# Mutating a minibinder against Aspergillus phosphatidylglycerol/phosphatidylinositol transfer protein

The target is the phosphatidylglycerol/phosphatidylinositol transfer protein of Aspergillus, or possibly one domain of it.

Target sequence: MFFTTASLLWLSHLFTHLAWGQARQFDMQLEDLRIFGHSDYFDNAYGELEMNDDDQLVANVRFEIRQNLDDLCNVRFKAYRLRNGEYLEFYERQAVSLCDFVEQNQIILTDLAQYGNLPSHCPYTPKDIQINGYRLDPKVFPDDLSSMDVKADTVISCKSDNGENVEALKIFAKIRIVDIA

Starting binder sequence: MESNEYDAIIKKDGNTFTIILTFKKTGRIQVYEYDLNDREDIDLLKWFVLFHPGLKERVEEVLKQ

A model of the two together, with the target as the first chain:
């Protein structure tokens, strides 16, 4: 009967998603976004939060790149969660080549690219980059997360022409996970 | 999946789930230990997989053991 075949297909599909699935029982709220660009690398770099027409908080981001961001750059990422009034580190990504980081994180970068003109591949050459109306999509995050307050710190450091390490870009974000089930 | 940056060891001993990253260029070792009976640790393991999508299948396979 037609329900038997459809039921098997739905059950098989559901099992695939439930392994580390796409079913979401929470919402993601970007509560703070701070961006700092070094003047050697950016003519301007900022981010702001605004309420969109659907009453959702979204991010608008601008990078006016002045110098190449390439394999002379590395990325350090840290994540913290709030526990008993204190943010405790729970993850650190070691300083990794910027271009390797870009290639390893294509899911997130492809999602971001839908909101503007962020190039999907390294190197980033001088260009006015805009990301407008970006909202965290719960589908790119693990399913079945408990409520949590998270801070994420990203630092891109580059080796300048004179050999000095420069913190070219710093991005600080605060995210609230809200259980809606 | 092991990357150009590190080798990964993923193991489970009872309810203790361990991920060991050895970074190839520096020899630095990072150890992540999760109690599978602890809800917060399960959430943190899910965050680890988000930050290491290339390890997702290996983590899932070891969890089933």
């Amino acid at each position: 009967m037609f329900f038997t075949t459809a039921s098997l297909l739905w059950l098989s599909h559901l099992f695939t998603h439930l392994a580390w699935g796409q079913a979401r029982q929470f919402d993601m709220q970007l509560e703070d976004l701070r961006i700092f660009g070094h003047s050697d690398y950016f003519d301007n770099a900022y981010g702001e939060l605004e309420m969109n027409d659907d009453d959702q908080l979204v991010a608008n981001v601008r990078f006016e790149i002045r110098q190449n961001l390439d394999d002379l750059c590395n990325v350090r990422f840290k994540a913290y969660r709030l526990r008993n009034g204190e943010y405790l580190e729970f993850y650190e990504r070691q300083a990794v080549s910027l271009c390797d980081f870009v290639e390893q994180n294509q899911i997130i970068l492809t999602d971001l690219a839908q909101y503007g003109n962020l190039p999907s591949h390294c190197p980033y050459t001088p260009k006015d980059i805009q990301i407008n109306g970006y909202r965290l999509d719960p589908k790119v995050f693990p399913d079945d997360l408990s409520s949590m307050d998270v801070k994420a710190d990203t630092v891109i450091s580059c080796k300048s022409d004179n050999g000095e390490n420069v913190e070219a870009l710093k991005i600080f974000a605060k995210i609230r996970i809200v259980d809606i089930a | 999946m092991e990357s150009n940056e590190y080798d990964a060891i993923i193991k489970k001993d009872g309810n203790t789930f361990t991920i060991i990253l050895t970074f190839k260029k520096t020899g630095r070792i990072q150890v992540y230990e999760y109690d599978l009976n602890d809800r917060e640790d399960i959430d943190l393991l899910k965050w680890f997989v988000l930050f290491h999508p290339g390890l997702k299948e290996r983590v899932e396979e070891v969890l089933k053991q």

All structures and outcomes here are computed predictions, and none has been tested by experiment.

## 1. Arg28Leu/Leu50Phe

With Arg28Leu/Leu50Phe, predicted affinity rises over the starting binder, the initial reference. On the binder's third strand, Leu28 gives up arginine's hydrogen bond to target Gln94 but still rests against it. On the first helix, Phe50 keeps leucine's contacts with target Phe141 and Pro142 and also reaches Ile108. The larger ring plausibly covers this hydrophobic patch better, although either mutation could contribute. Both are carried forward in the new reference.

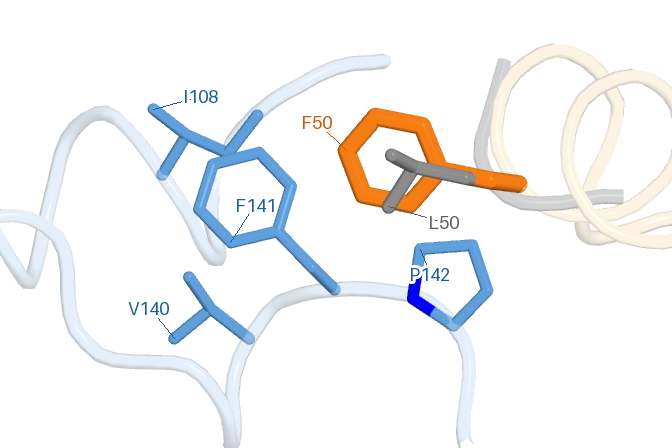
Leu50Phe, with the old side chain in gray, the new one in orange, and target Ile108, Val140, Phe141 and Pro142 in blue. Each close-up shows one of several predicted models, with close polar atoms joined by dashes; the text counts only contacts that most of the models share.

## 2. Gln30Tyr/Trp47Val

Gln30Tyr/Trp47Val makes predicted affinity fall sharply. In the reference, Trp47 extends from the binder's helix to target Phe90, Phe141, Pro142, Leu145 and Ile177, whereas valine reaches only Phe90. Binder position 30, on the third strand, just grazes target Glu92 and Gln94 with either side chain. The likelier cause is therefore valine, which leaves a hydrophobic pocket underfilled and generally suits helices poorly.

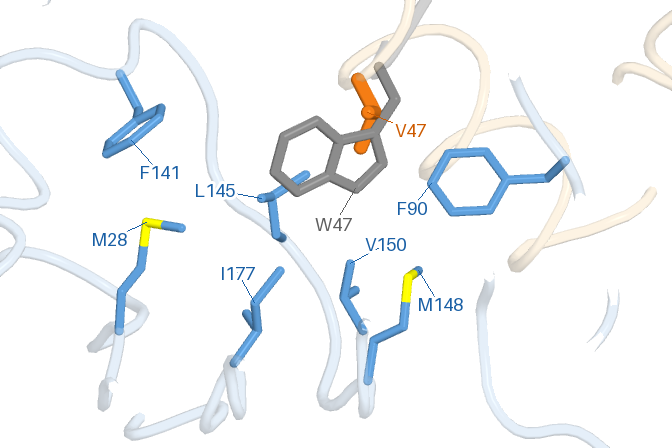
Trp47Val among target Phe90, Phe141, Leu145, Met148 and Ile177.

## 3. Gln30Tyr/Trp47Phe

Gln30Tyr/Trp47Phe leaves predicted affinity about the same, and the reference stays. Binder Phe47 retains target Phe90, Leu145 and Ile177 while losing Phe141 and Pro142, and binder Tyr30 now leans on target Glu92. This mutant differs from the previous one only at position 47, so phenylalanine is clearly favored over valine there. A smaller aromatic ring seems able to do much of tryptophan's work.

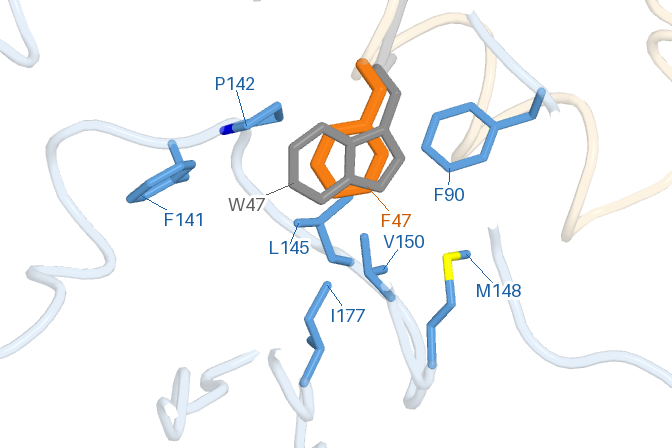
Trp47Phe among target Phe90, Phe141, Pro142, Leu145 and Ile177.

## 4. Asp43Glu/Leu44Phe

For Asp43Glu/Leu44Phe, predicted affinity falls. Both helix positions keep their partners: binder Glu43 touches target Leu145 and hydrogen-bonds to Ser146, and binder Phe44 lies against target Arg81 and Phe90. Nearby, however, binder Arg39 loses its hydrogen bonds to target Ser146 and the Asp144 backbone. The bulkier side chains may disturb the fit at this end of the helix.

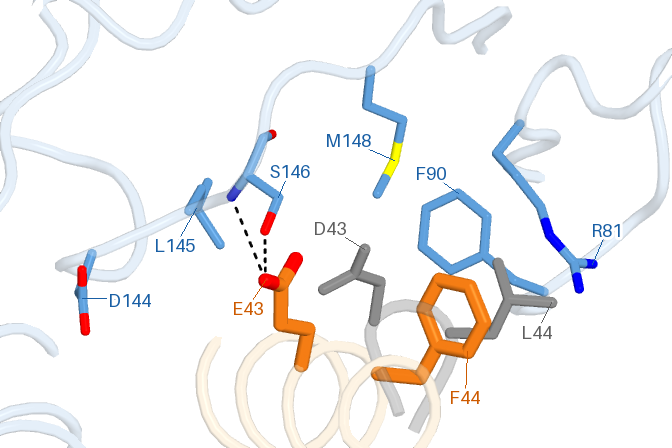
Asp43Glu/Leu44Phe beside target Arg81, Phe90, Leu145 and Ser146.

## 5. Lys46Arg/Phe51Leu

Lys46Arg/Phe51Leu brings a large fall in predicted affinity. On the binder's helix, Arg46 preserves the salt bridge and backbone hydrogen bond with target Asp144, but loses lysine's hold on Leu145 and the Asp143 backbone. Binder Leu51 still meets target Tyr91 but no longer reaches Phe77. Charge and hydrophobic character are conserved, which suggests that shape matters at one or both positions.

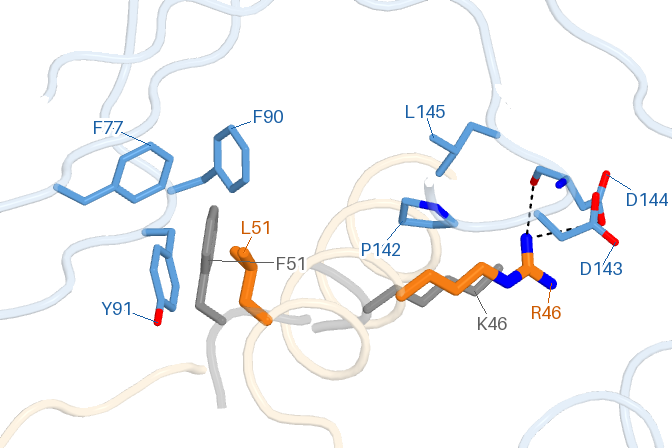
Lys46Arg/Phe51Leu with target Phe77, Tyr91, Asp143, Asp144 and Leu145.

## 6. Gln30Val/Glu40Trp

After Gln30Val/Glu40Trp, predicted affinity is essentially unchanged, and neither mutation is kept. Binder Glu40, on the helix, forms salt bridges with target Arg81 and Arg83, and Trp40 instead lies against both. Binder Val30 has no lasting contact, where glutamine had little to lose. Ring packing on the arginines, along with a new salt bridge from binder Asp43 to target Arg81, may offset the lost charge.

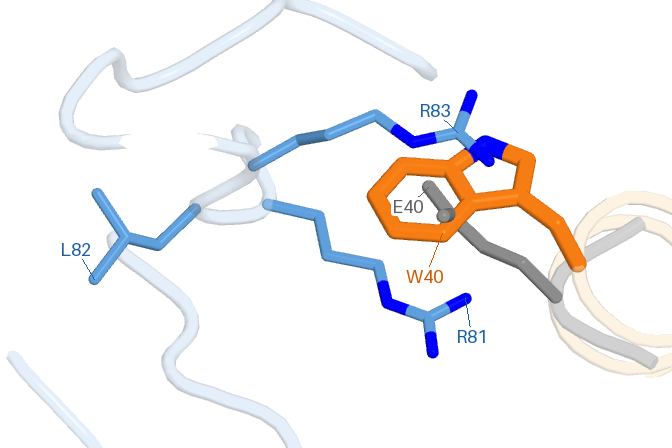
Glu40Trp next to target Arg81, Leu82 and Arg83.

## 7. Leu44Gly/Trp47Gln

With Leu44Gly/Trp47Gln, predicted affinity falls steeply. The binder can no longer be placed reliably on the target, so its new contacts cannot be read. In the reference, binder Leu44 covers target Arg81 and Phe90, while binder Trp47 fills the adjoining pocket. Glycine removes a side chain and tends to loosen a helix, and glutamine is polar, so together they probably strip away the hydrophobic center of the interface.

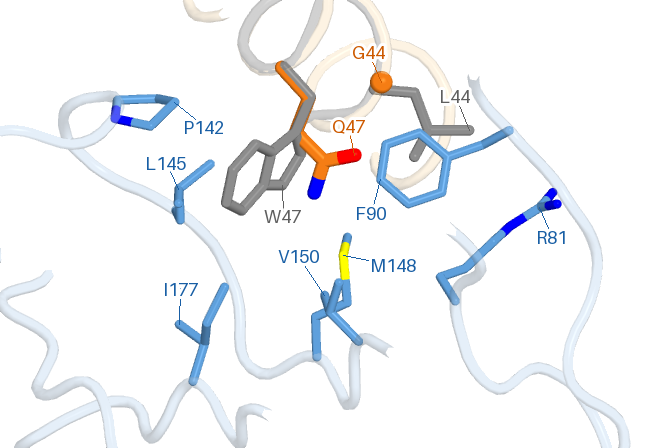
Leu44Gly/Trp47Gln overlaid on the reference pose, with target Arg81, Phe90, Pro142, Leu145 and Ile177.

## 8. Arg39Glu/Glu40Asp

Arg39Glu/Glu40Asp causes predicted affinity to fall. Early in the binder's helix, Arg39 pairs with target Asp144 and hydrogen-bonds to Ser146, though it also sits near the like charge of target Arg24. Glu39 finds no steady partner. The shorter binder Asp40 keeps the salt bridge to target Arg83 but loses Arg81. These losses appear to outweigh any relief from repulsion.

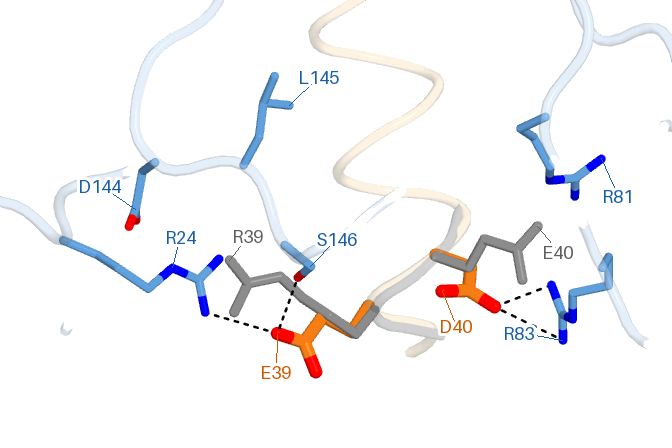
Arg39Glu/Glu40Asp with target Arg24, Arg81, Arg83, Asp144 and Ser146.

## 9. Tyr32Phe/Phe51Ile

In the Tyr32Phe/Phe51Ile mutant, predicted affinity falls. Phe32, on the binder's third strand, still touches target Tyr91 but lacks the hydroxyl, and the hydrogen bond to the target's Glu92 backbone disappears. Binder Ile51 keeps both target Phe77 and Tyr91. The cost could come from the missing bond, from a branched side chain fitting those rings less well, or from both.

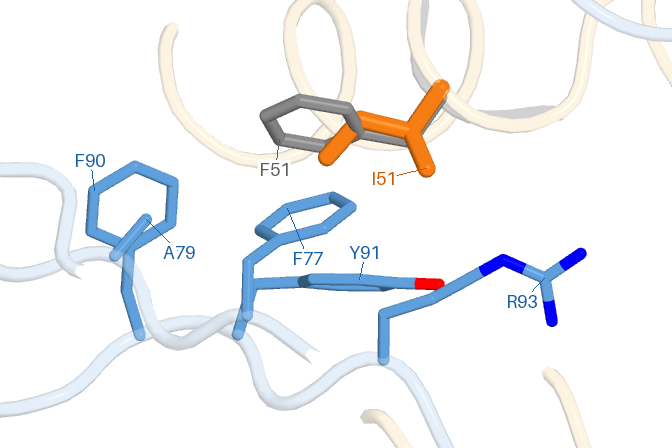
Phe51Ile among target Phe77, Ala79, Phe90, Tyr91 and Arg93.

## 10. Asp38Asn/Phe50Leu

Asp38Asn/Phe50Leu gives a fall in predicted affinity. Returning binder position 50 to leucine preserves contact with target Phe141 and Pro142 but forfeits Ile108. Binder position 38, in a loop, has no consistent target contact before or after. This supports the idea that Phe50 helps in the first mutant, though an effect of removing the charge at position 38 cannot be excluded.

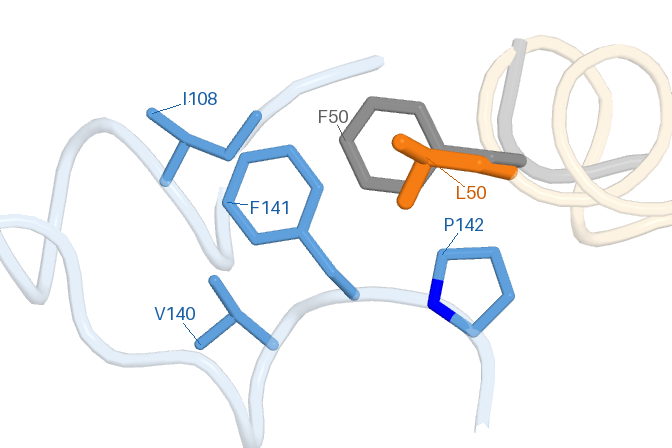
Phe50Leu beside target Ile108, Val140, Phe141 and Pro142.

## 11. Leu28Gly/Phe48Leu

With Leu28Gly/Phe48Leu, predicted affinity holds roughly steady, so the reference is retained. Binder Gly28 loses touch with target Gln94, while Leu48 on the binder's helix sits against target Tyr91 as phenylalanine does. Neither the side chain at position 28 nor the ring at position 48 seems essential.

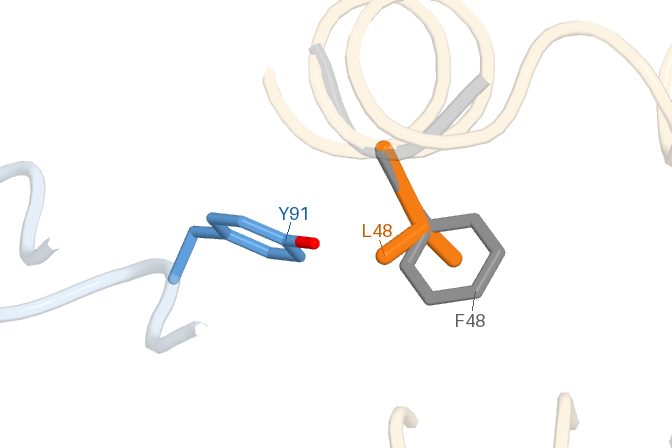
Phe48Leu next to target Tyr91.

## 12. Phe50His/Phe51Leu

Phe50His/Phe51Leu makes predicted affinity fall far below the reference. Binder His50 stays on target Phe141 and Pro142 and adds a hydrogen bond to the Val140 backbone, but loses Ile108. Binder Leu51 again fails to reach target Phe77. Both mutants containing Leu51 fare very poorly, which points to that position without isolating it. The more polar histidine may add a cost of its own.

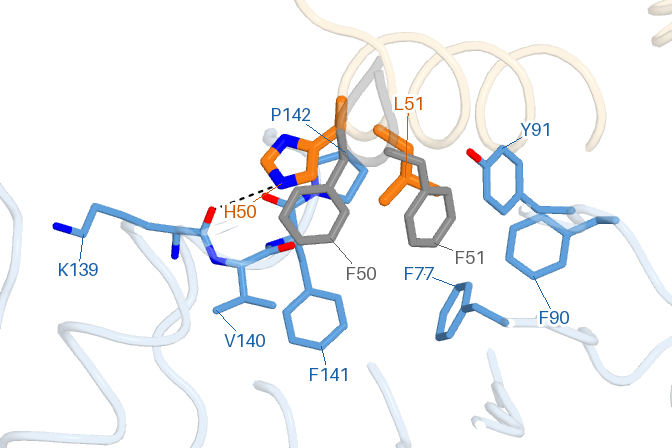
Phe50His/Phe51Leu with target Phe77, Tyr91, Val140, Phe141 and Pro142.

## 13. Tyr32Ser/Leu44Ile

For Tyr32Ser/Leu44Ile, predicted affinity falls. Binder Ser32 loses both the contact with target Tyr91 and the hydrogen bond to the Glu92 backbone, presumably because its hydroxyl sits on too short a side chain. Binder Ile44 keeps target Arg81 and Phe90. The visible loss is at position 32, although isoleucine's branching may also suit the helix less well.

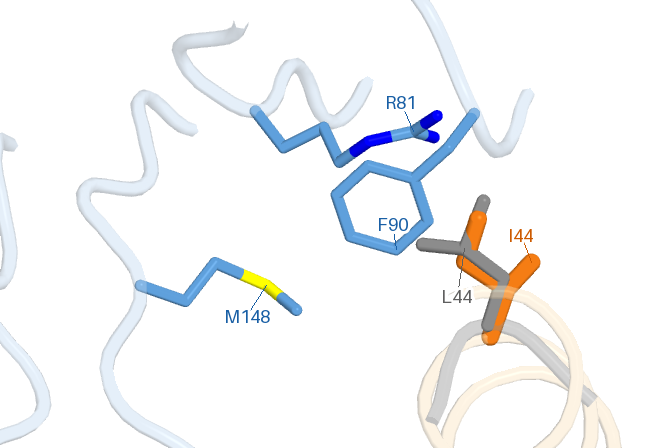
Leu44Ile beside target Arg81, Phe90 and Met148.

## 14. Phe23Trp/Trp47Phe

In the Phe23Trp/Trp47Phe mutant, predicted affinity rises. On the binder's second strand, Phe23 has no stable target contact, whereas the larger Trp23 lies against target Arg93 and Gln94. Binder Phe47 holds target Phe90, Pro142, Leu145 and Ile177 but loses Phe141, and binder Leu44 gains target Met148.

Phe47 brings no net change alongside Tyr30 in mutant 3, so the added surface from Trp23 is a plausible source of the gain, though it is not tested alone. Both mutations are carried forward in the new reference.

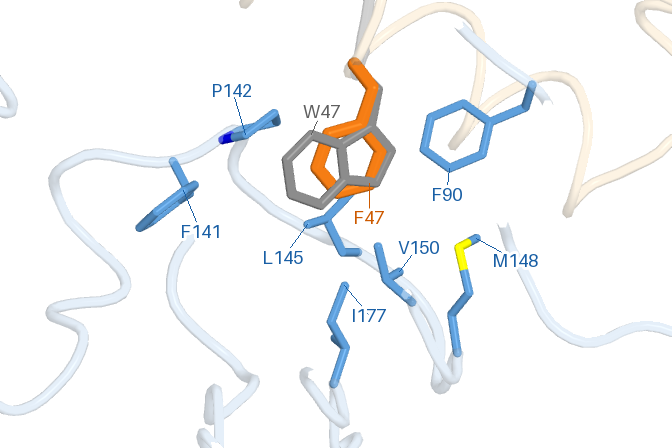
Trp47Phe with target Phe90, Phe141, Pro142, Leu145, Met148 and Ile177.

## 15. Glu5Gly/Phe51Glu

Glu5Gly/Phe51Glu produces a steep fall in predicted affinity. Gly5, in a binder loop, loses the salt bridge to target Arg93 and the hydrogen bond to Gln104. Binder Glu51 takes up a salt bridge with Arg93 and stays on target Tyr91, but leaves Phe77. Binder Trp23 also parts from target Arg93. The new ion pair apparently cannot repay these losses and the likely cost of placing a charge among aromatic rings.

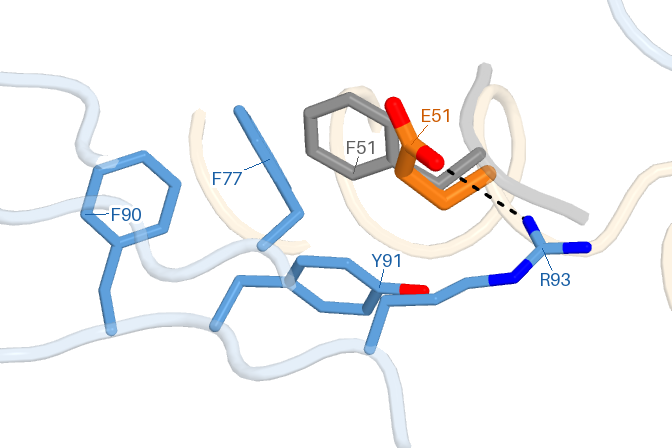
Phe51Glu among target Phe77, Phe90, Tyr91 and Arg93.

## 16. Tyr32Asp/Asp43Asn

With Tyr32Asp/Asp43Asn, predicted affinity falls. Binder Asp32 loses target Tyr91 and Glu92, and its strand neighbor Gln30 lets go of target Glu92 and Gln94. Binder Asn43 keeps the hydrogen bond to the backbone of target Ser146 and gains contact with Met148, but loses the bond to the serine side chain. A looser third strand is a reasonable explanation, with a possible contribution from position 43.

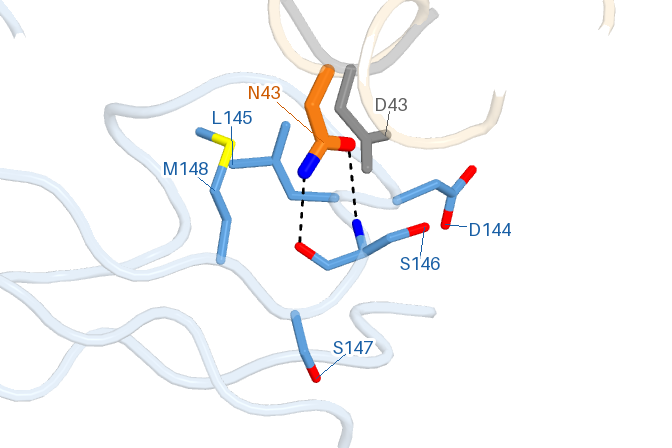
Asp43Asn beside target Asp144, Leu145, Ser146 and Met148.

## 17. Gln30Asn/Lys46Gly

After Gln30Asn/Lys46Gly, predicted affinity falls sharply. Binder Lys46 lies along target Pro142 and Leu145 and hydrogen-bonds to the backbone of Asp143 and Asp144, whereas glycine only brushes Pro142. Binder Asn30 trades a hydrogen bond to the target's Glu92 backbone for one to Gln94. Position 30 changes without net cost in mutants 3 and 6, so the likelier cause is losing lysine's grip on the target loop, perhaps with a less stable helix.

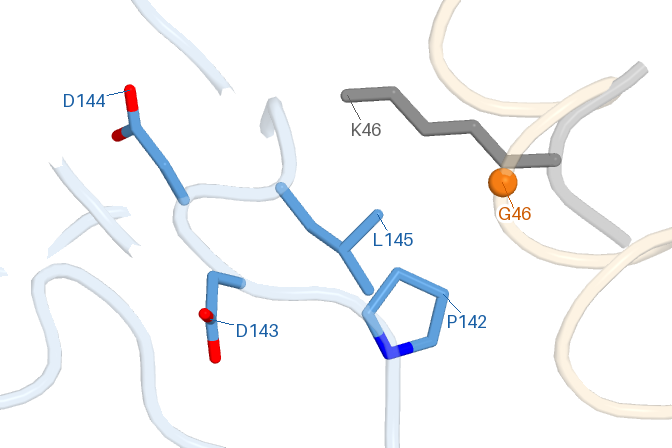
Lys46Gly beside target Pro142, Asp143, Asp144 and Leu145.

## 18. Glu5Ile/Leu44Met

Glu5Ile/Leu44Met leads to a fall in predicted affinity. Binder Ile5 only skims target Val96 and Gln104, losing glutamate's salt bridge to Arg93 and hydrogen bond to Gln104. Binder Met44 meets target Arg81, Phe90 and Met148 just as leucine does. The lost polar contacts offer the simplest explanation, though methionine's flexibility could also count.

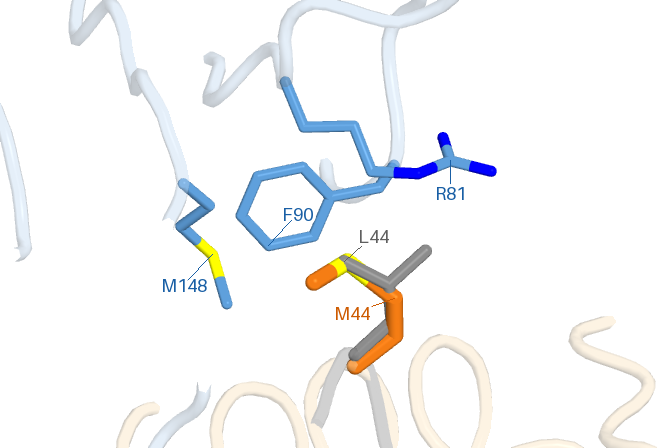
Leu44Met with target Arg81, Phe90 and Met148.

## The final design

The best design is mutant 14, which carries Phe23Trp/Arg28Leu/Trp47Phe/Leu50Phe relative to the start. Its predicted affinity is far above that of the starting binder, and its interface is modelled with confidence.

Final binder sequence: MESNEYDAIIKKDGNTFTIILTWKKTGLIQVYEYDLNDREDIDLLKFFVFFHPGLKERVEEVLKQ

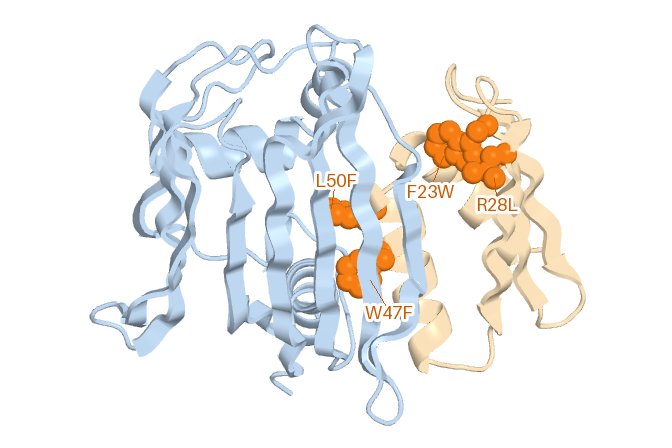
The final complex, with the target in pale blue, the binder in pale orange and the side chains that differ from the start as orange spheres.

## What this target wants from a binder

The predictions favor a helix with a large hydrophobic face, though paired mutations make most individual roles inferences. Binder position 47 suits phenylalanine or tryptophan against target Phe90, Leu145 and Ile177, with binder Leu44 alongside. Phenylalanine is favored at position 50, where it reaches target Ile108, and at position 51, where it meets target Phe77 and Tyr91.

Around that face, the predictions favor polar side chains of the appropriate length and charge. Binder Arg39, Asp43 and Lys46 hold the target loop from Pro142 to Ser146. Binder Glu40 pairs with target Arg81 and Arg83, although tryptophan appears tolerated there, and binder Glu5 pairs with target Arg93. On the binder's strands, Tyr32 offers a ring to target Tyr91 and a hydrogen bond to Glu92, while tryptophan at position 23 extends the interface over target Arg93 and Gln94. Binder positions 28, 30 and 48 appear more permissive.

The predictions disfavor glycine on the helix's binding face, small or polar replacements for the central aromatics, and the loss of Tyr32 or Glu5. Even conservative changes, such as leucine or isoleucine at position 51 or arginine at position 46, occur only in mutants whose predicted affinity falls.